Student: A tryptophan sits among several methionines at this site on the target, a bacterial protein annotated as "RNA signal recognition particle 4.5S RNA".

The target sequence is: MPKYVDGFVLPVPKKNLAAYFKMAKAASKVWRDHGALEYRECVGEDMKVKFGTPFPKQMNCKPSETVVFSWIVYKSRAHRDQVNAKVMKDPRIAEMCDEKNMPFDAKRMLYGGFSVAVEI

The starting 70-residue minibinder is: RIDLRRLARDSRLDDFDRAIARDAIRARRSPDGLVFLFFFYSSFQSLKAGDTSEPVQELRQAVDQVFAEL

How do they meet?

Tutor: That tryptophan is the target's Trp31. The binder's third helix lies across it and reaches a polar patch at target Arg80, Asp81 and Asn84, while its second helix covers target Met88. All structures and outcomes here are computed rather than measured, by comparing predicted interfaces.

Student: In the third helix, binder Asp32 touches target Met102, and binder Phe40 touches target Trp31, Asn84, Val87, Met88 and Ile93. After D32L+F40G, does binding go down?

Tutor: No, predicted binding goes up, and this variant becomes the baseline. Leu32 nestles among target Met23, Met96 and Met102, which plausibly suit a hydrocarbon better than a charge. Gly40 makes little contact, and the second helix loses some packing against target Met88, but binder Phe36 reaches target Trp31. Neither mutation can be credited alone.

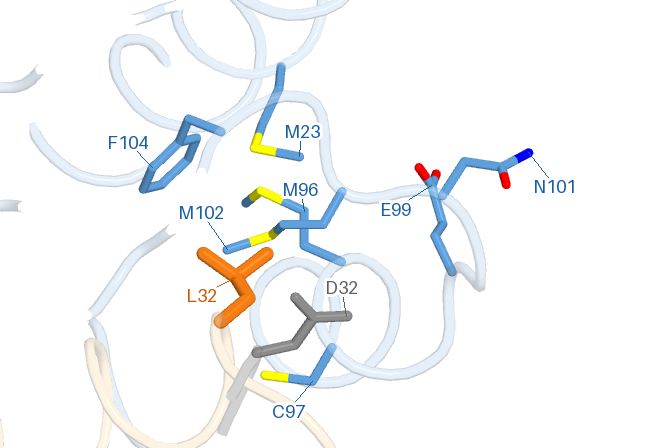
D32L, with the old side chain gray, the new one orange, and target residues including Met23, Met96 and Met102 blue. Each close-up shows one of several predicted models, with close polar atoms joined by dashes; the text counts only contacts that most of the models share.

Student: Binder Leu47 rests against target Asp81. Does L47V hurt or help?

Tutor: It hurts predicted binding. Valine scarcely reaches Asp81, so it is probably too short.

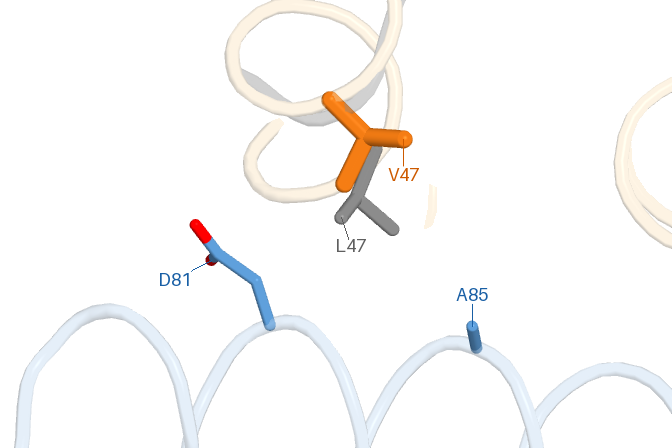
L47V beside target Asp81 and Ala85.

Student: Binder Leu32 has its three methionines, and binder Ser46 hydrogen-bonds to target Asp81. How does L32H+S46H affect the bound state?

Tutor: The modelled bound state is destabilised. His32 bonds to the backbone of target Glu99 and Asn101 but leaves target Met23, while His46 bonds to target Arg77. The new polar contacts may not repay the lost hydrophobic packing, though either mutation could be responsible.

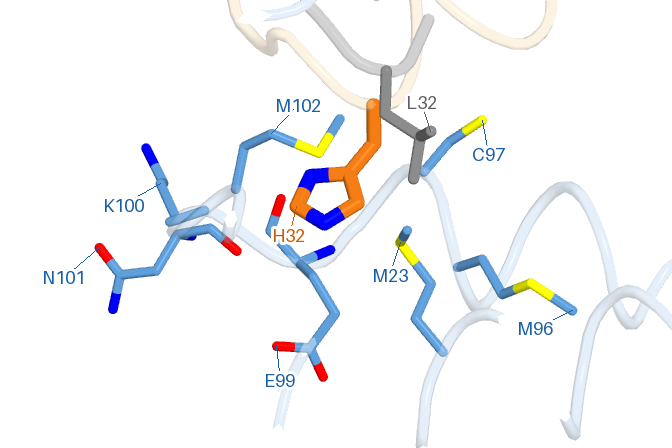
L32H with target Met23, Met96, Glu99, Asn101 and Met102.

Student: Binder Ser42 hydrogen-bonds to target Arg80, and binder Ser43 to target Asp81 and Asn84. If the binder carried S42E+S43H, would binding get stronger?

Tutor: No, it is predicted to weaken greatly, and no reliable bound arrangement emerges. Larger side chains may crowd the polar patch.

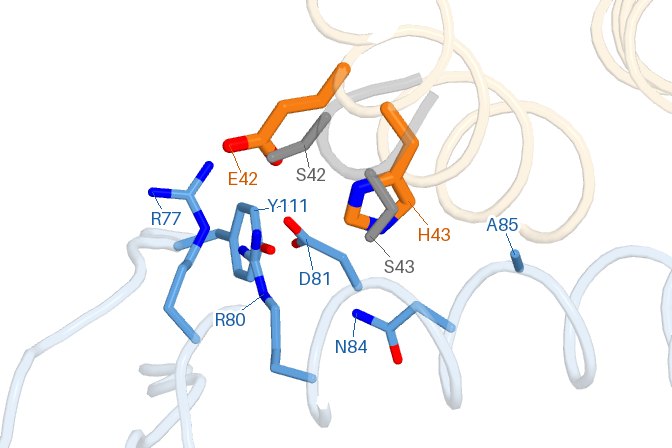
S42E+S43H near target Arg80, Asp81 and Asn84.

Student: Binder Pro31, at the start of the third helix, only grazes target Met102 and Ala106. Up, down or flat after P31F?

Tutor: Far down in the prediction, with the binder's placement uncertain. Proline may help set the start of the helix, or phenylalanine may not fit.

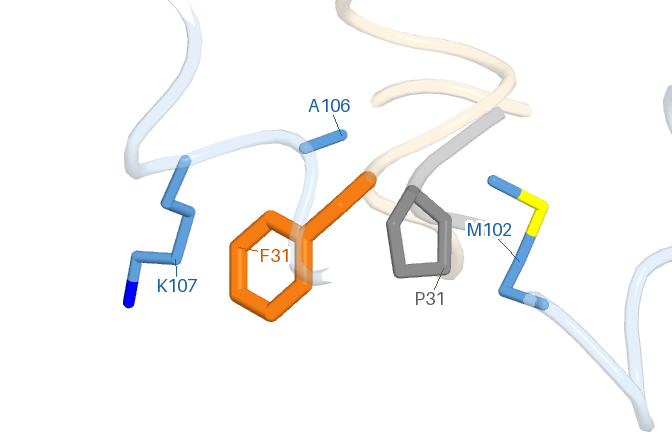
P31F near target Met102, Ala106 and Lys107.

Student: Binder Ser30, in a loop, hydrogen-bonds to the backbone of target Cys97. Characterise the outcome of S30E.

Tutor: Essentially unchanged predicted binding, so the baseline stays. Glu30 loses that bond, while binder Ala19 and Leu32 pick up target Met88 and Cys97, respectively. The bond looks dispensable.

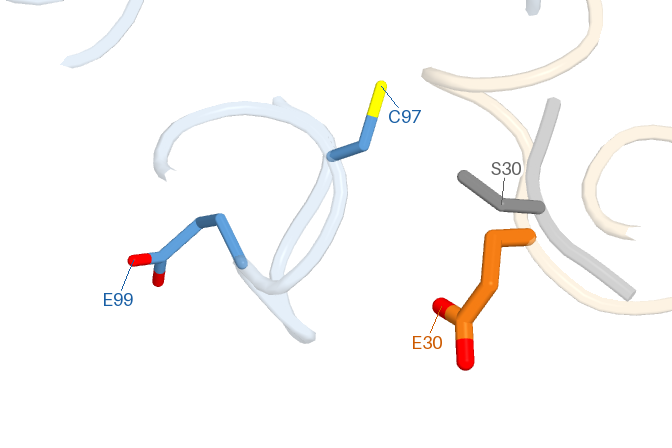
S30E beside target Cys97 and Glu99.

Student: Binder Arg26, in the second helix, lies against target Ala94 and Cys97, and binder Ser43 bonds to the polar patch. After R26F+S43H, does binding go down?

Tutor: Yes, predicted binding falls sharply, leaving no trustworthy complex. S43H is a suspect because it appears in both this variant and an earlier poor one, but neither isolates it.

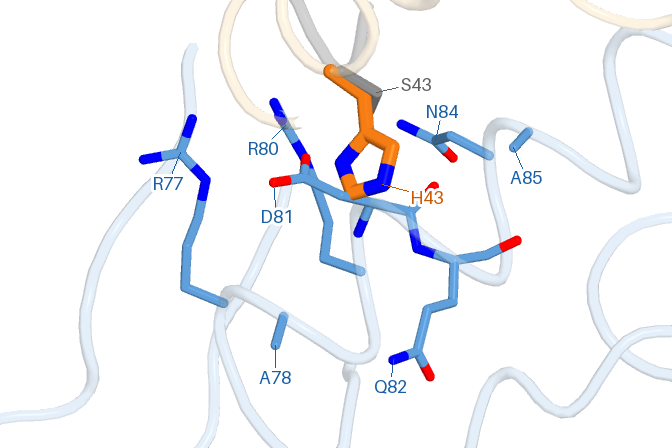
S43H, with the variant laid onto the earlier design's pose, near target Arg80, Asp81 and Asn84.

Student: Binder Phe38 leans on target Tyr111, and binder Gly40 just brushes target Met88. Does F38S+G40D hurt or help?

Tutor: It hurts badly in the prediction, and the binder finds no convincing position. Aspartate may bury a charge beside Met88, and serine removes an aromatic surface, but their effects cannot be separated.

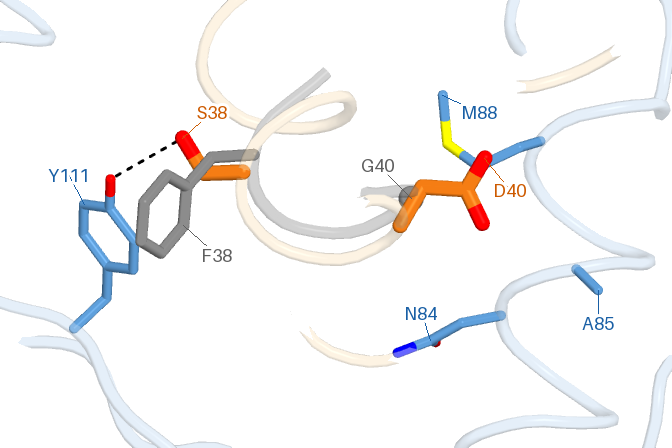
F38S+G40D with target Asn84, Met88 and Tyr111.

Student: What does S43E alone do to the bound state, given that serine's bonds to target Asp81 and Asn84?

Tutor: The modelled bound state is strongly destabilised, with no dependable geometry. Glutamate is probably too long here, and it would bring a negative charge close to Asp81.

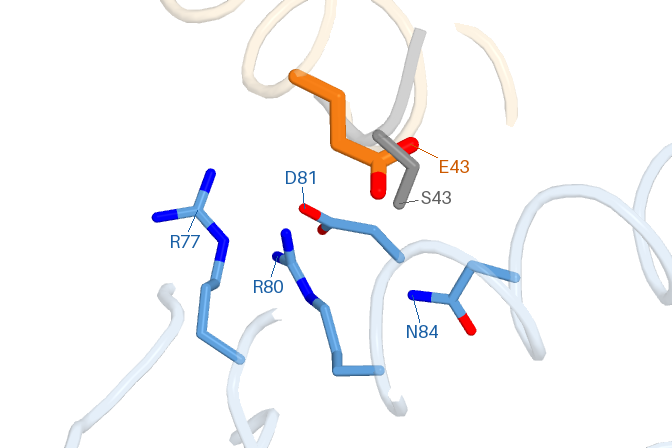
S43E near target Arg77, Arg80, Asp81 and Asn84.

Student: If the binder carried S42L, replacing the serine that bonds to target Arg80, would binding get stronger?

Tutor: No, it is expected to weaken. Leu42 settles against target Tyr111, but its side chain cannot hydrogen-bond. Losing contact with Arg80 may outweigh the added packing.

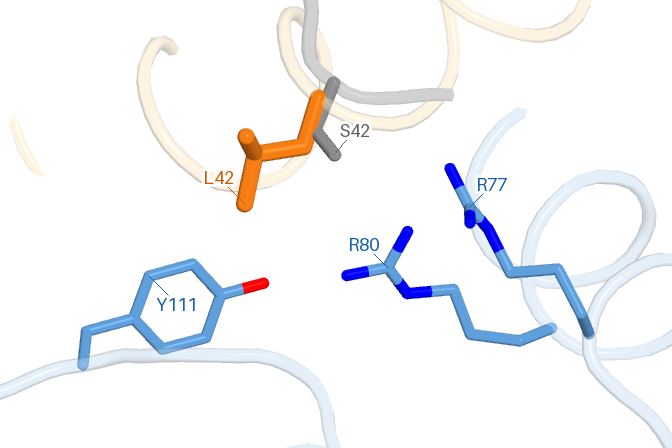
S42L with target Arg77, Arg80 and Tyr111.

Student: Binder Asp23, in the second helix, now hardly meets target Met88. Up, down or flat after D23M?

Tutor: Far up in the prediction, making this the baseline. The binder's new Met23 spans target Met88 and Cys97, and binder Ala19 regains Met88. Binder Ser46 also switches from target Asp81 to Arg77. A flexible, nonpolar chain likely suits this sulfur-rich surface much better than a short carboxylate, which is costly to strip of water.

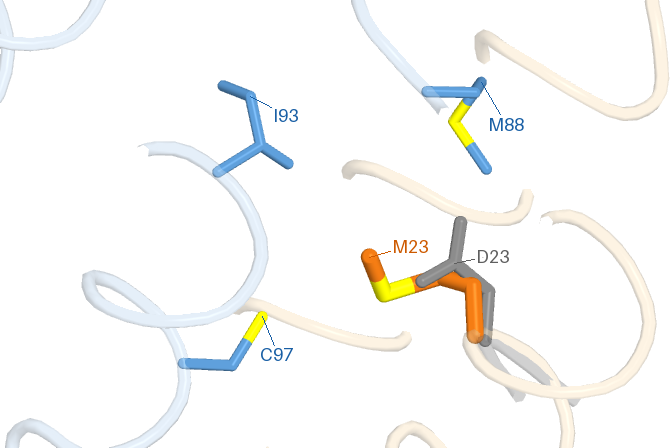
D23M with target Met88, Ile93 and Cys97.

Student: Binder Arg26 still lies on target Ala94 and Cys97. Characterise the outcome of R26Y.

Tutor: Predicted binding is about the same, and arginine stays. Tyrosine covers the same residues, suggesting that this position supplies packing and needs no charge.

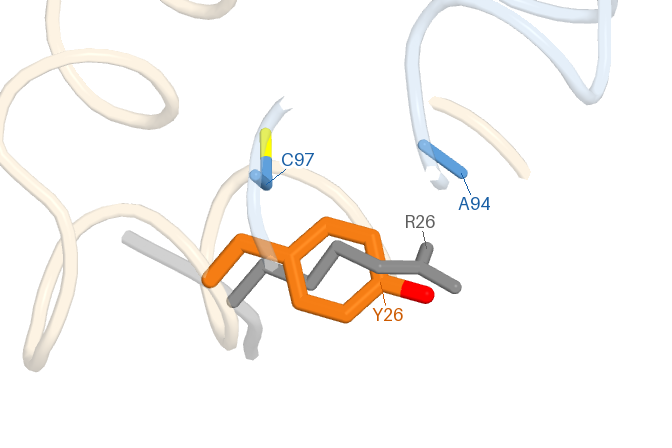
R26Y beside target Ala94 and Cys97.

Student: Binder Gly33, in the third helix, is only just in reach of target Cys97. After G33I, does binding go down?

Tutor: Yes, computed binding drops steeply. Ile33 presses on Cys97, but binder Ala19, Met23 and Arg26 lose target Met88, Cys97 and Ala94, respectively. The added bulk seems to wedge the second helix away.

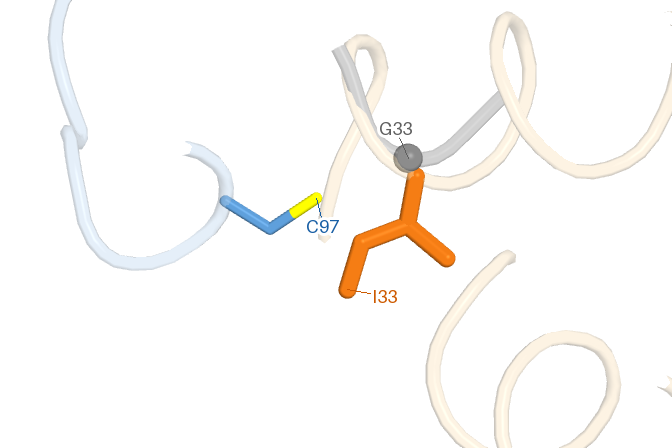
G33I beside target Cys97.

Student: Binder Ser43 now hydrogen-bonds to target Arg80, Asp81 and Asn84. Does S43H alone hurt or help?

Tutor: It hurts predicted binding greatly. Histidine still touches Asp81 but makes none of those bonds. Together with S43E, this suggests a tight space suited to a small hydroxyl, and it could account for both earlier pairs containing S43H.

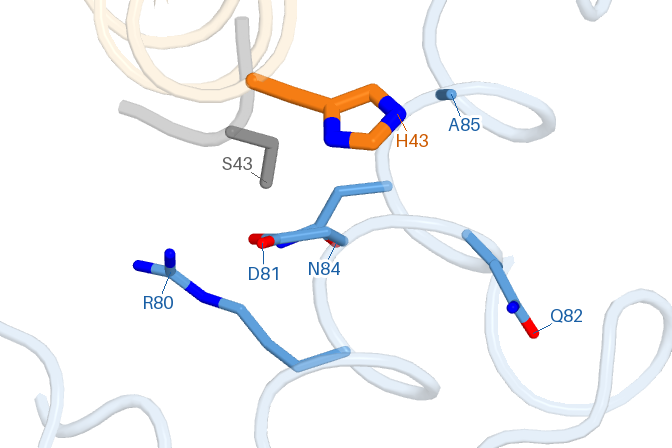
S43H with target Arg80, Asp81 and Asn84.

Student: Binder Phe38 contacts target Tyr111, and binder Ser42 bonds to target Arg80. How does F38L+S42Y affect the bound state?

Tutor: The modelled bound state is roughly unaltered, so the baseline holds. Leu38 makes little contact, while Tyr42 lies against both Arg80 and Tyr111. Unlike leucine at that position, tyrosine keeps Arg80 engaged, which may explain the tolerance.

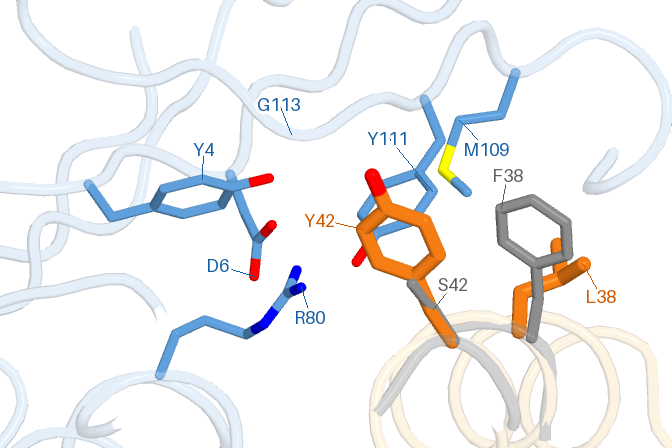
F38L+S42Y with target Arg80, Met109 and Tyr111.

Student: If the binder carried L47K, replacing the leucine on target Asp81, would binding get stronger?

Tutor: No, it is predicted to weaken. Lysine touches target Asp81 and Ala85 but forms no salt bridge. The contacts do not explain the loss, though with L47V it suggests that both leucine's reach and its nonpolar character matter.

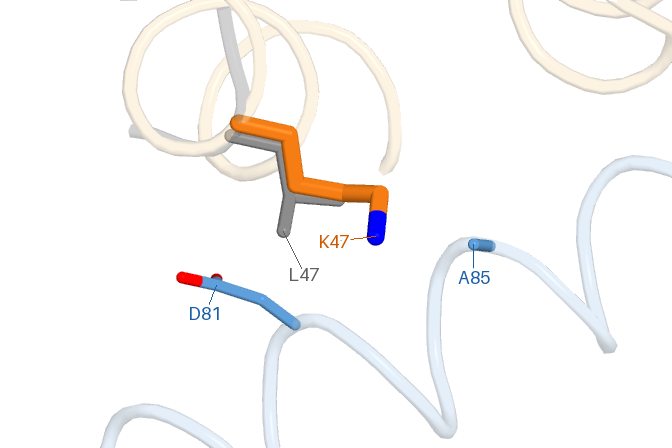
L47K beside target Asp81 and Ala85.

Student: Binder Ser30 bonds to and rests on target Cys97, and binder Phe38 meets target Tyr111. Up, down or flat after S30F+F38P?

Tutor: Down, as modelled. Both new residues keep those partners, although the loop's hydrogen bond goes. Since S30E loses that bond harmlessly, proline disturbing the third helix is the likelier cause.

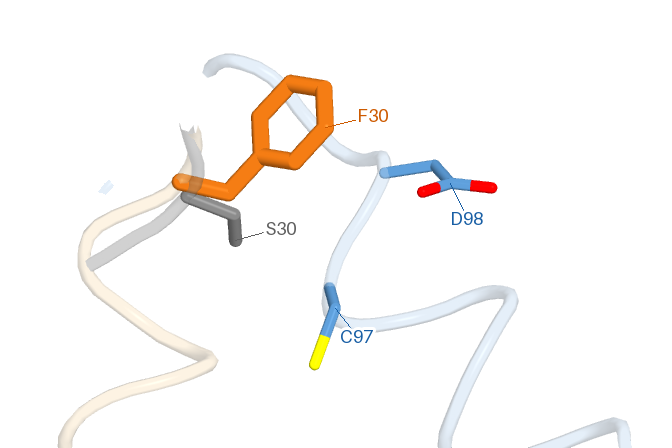
S30F beside target Cys97 and Asp98.

Student: Characterise the outcome of S30M+F38V, at those same contacts with target Cys97 and Tyr111.

Tutor: Practically unchanged predicted binding, and neither mutation is kept. Met30 only skims Cys97, and Val38 still meets Tyr111. Both binder positions appear tolerant, which fits the suspicion about proline.

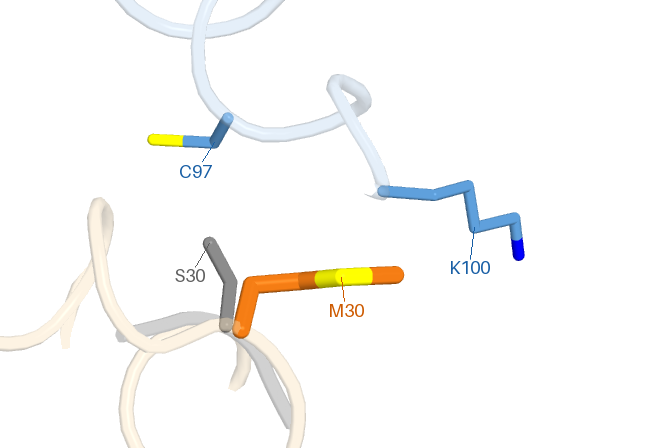
S30M near target Cys97 and Lys100.

Student: Binder Phe39 sits against target Phe8, Trp31, Met109 and Tyr111, and the backbone of binder Leu70, at the chain's end, bonds to target Lys107. After F39I+L70A, does binding go down?

Tutor: No, predicted binding goes up, and this becomes the baseline. Ile39 keeps the aromatic partners but lets go of Met109, and Ala70 loses the bond to Lys107. These contacts do not explain the gain. Isoleucine may fit the aromatic pocket more comfortably, but neither mutation is tested alone.

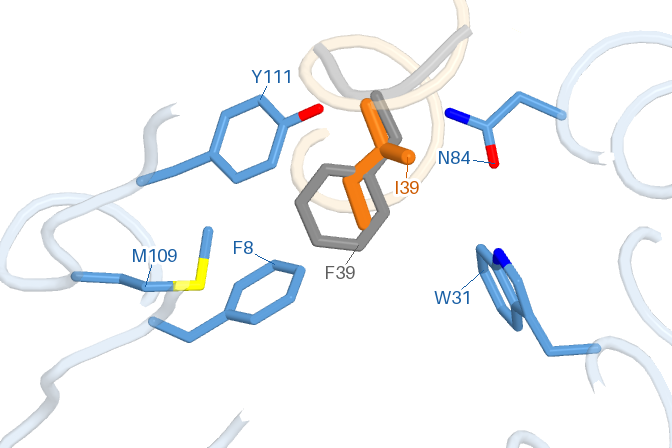
F39I with target Phe8, Trp31, Met109 and Tyr111.

Student: Which design ranks highest overall?

Tutor: The one carrying D23M+D32L+F39I+F40G+L70A. It is predicted to bind far better than the start, with a confidently modelled interface.

Its sequence is: RIDLRRLARDSRLDDFDRAIARMAIRARRSPLGLVFLFIGYSSFQSLKAGDTSEPVQELRQAVDQVFAEA

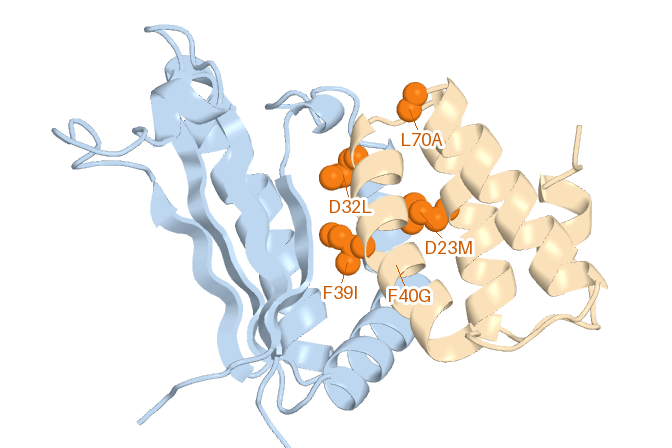
The whole final complex, with the target pale blue, the binder pale orange and side chains that differ from the start as orange spheres.

Student: What does this target want from a binder?

Tutor: The predictions favor nonpolar side chains over the target's methionines and aromatic rings. On the binder's second helix, Met23 bridges target Met88 and Cys97, the clearest single gain, while binder Phe16, Ala19 and Ile20 also cover Met88. On the third helix, binder Leu32 meets target Met23, Met96 and Met102; binder Val35 meets target Phe104, Ala106 and Met109; and binder Phe36 and Ile39 flank target Trp31. Support for binder Leu32, Ile39, Gly40 and Ala70 comes only from paired mutations.

At the polar patch, they favor a small hydroxyl at binder position 43, bonding to target Arg80, Asp81 and Asn84, along with a residue at 42 that stays in touch with Arg80 and a leucine at 47. Binder positions 26, 30 and 38 allow some variety.

In the binder, the predictions argue against bulk at 33 or 43, phenylalanine in place of Pro31, leucine at 42, and valine or lysine at 47. Less certainly, they also discourage proline at 38 and a negative charge at 40.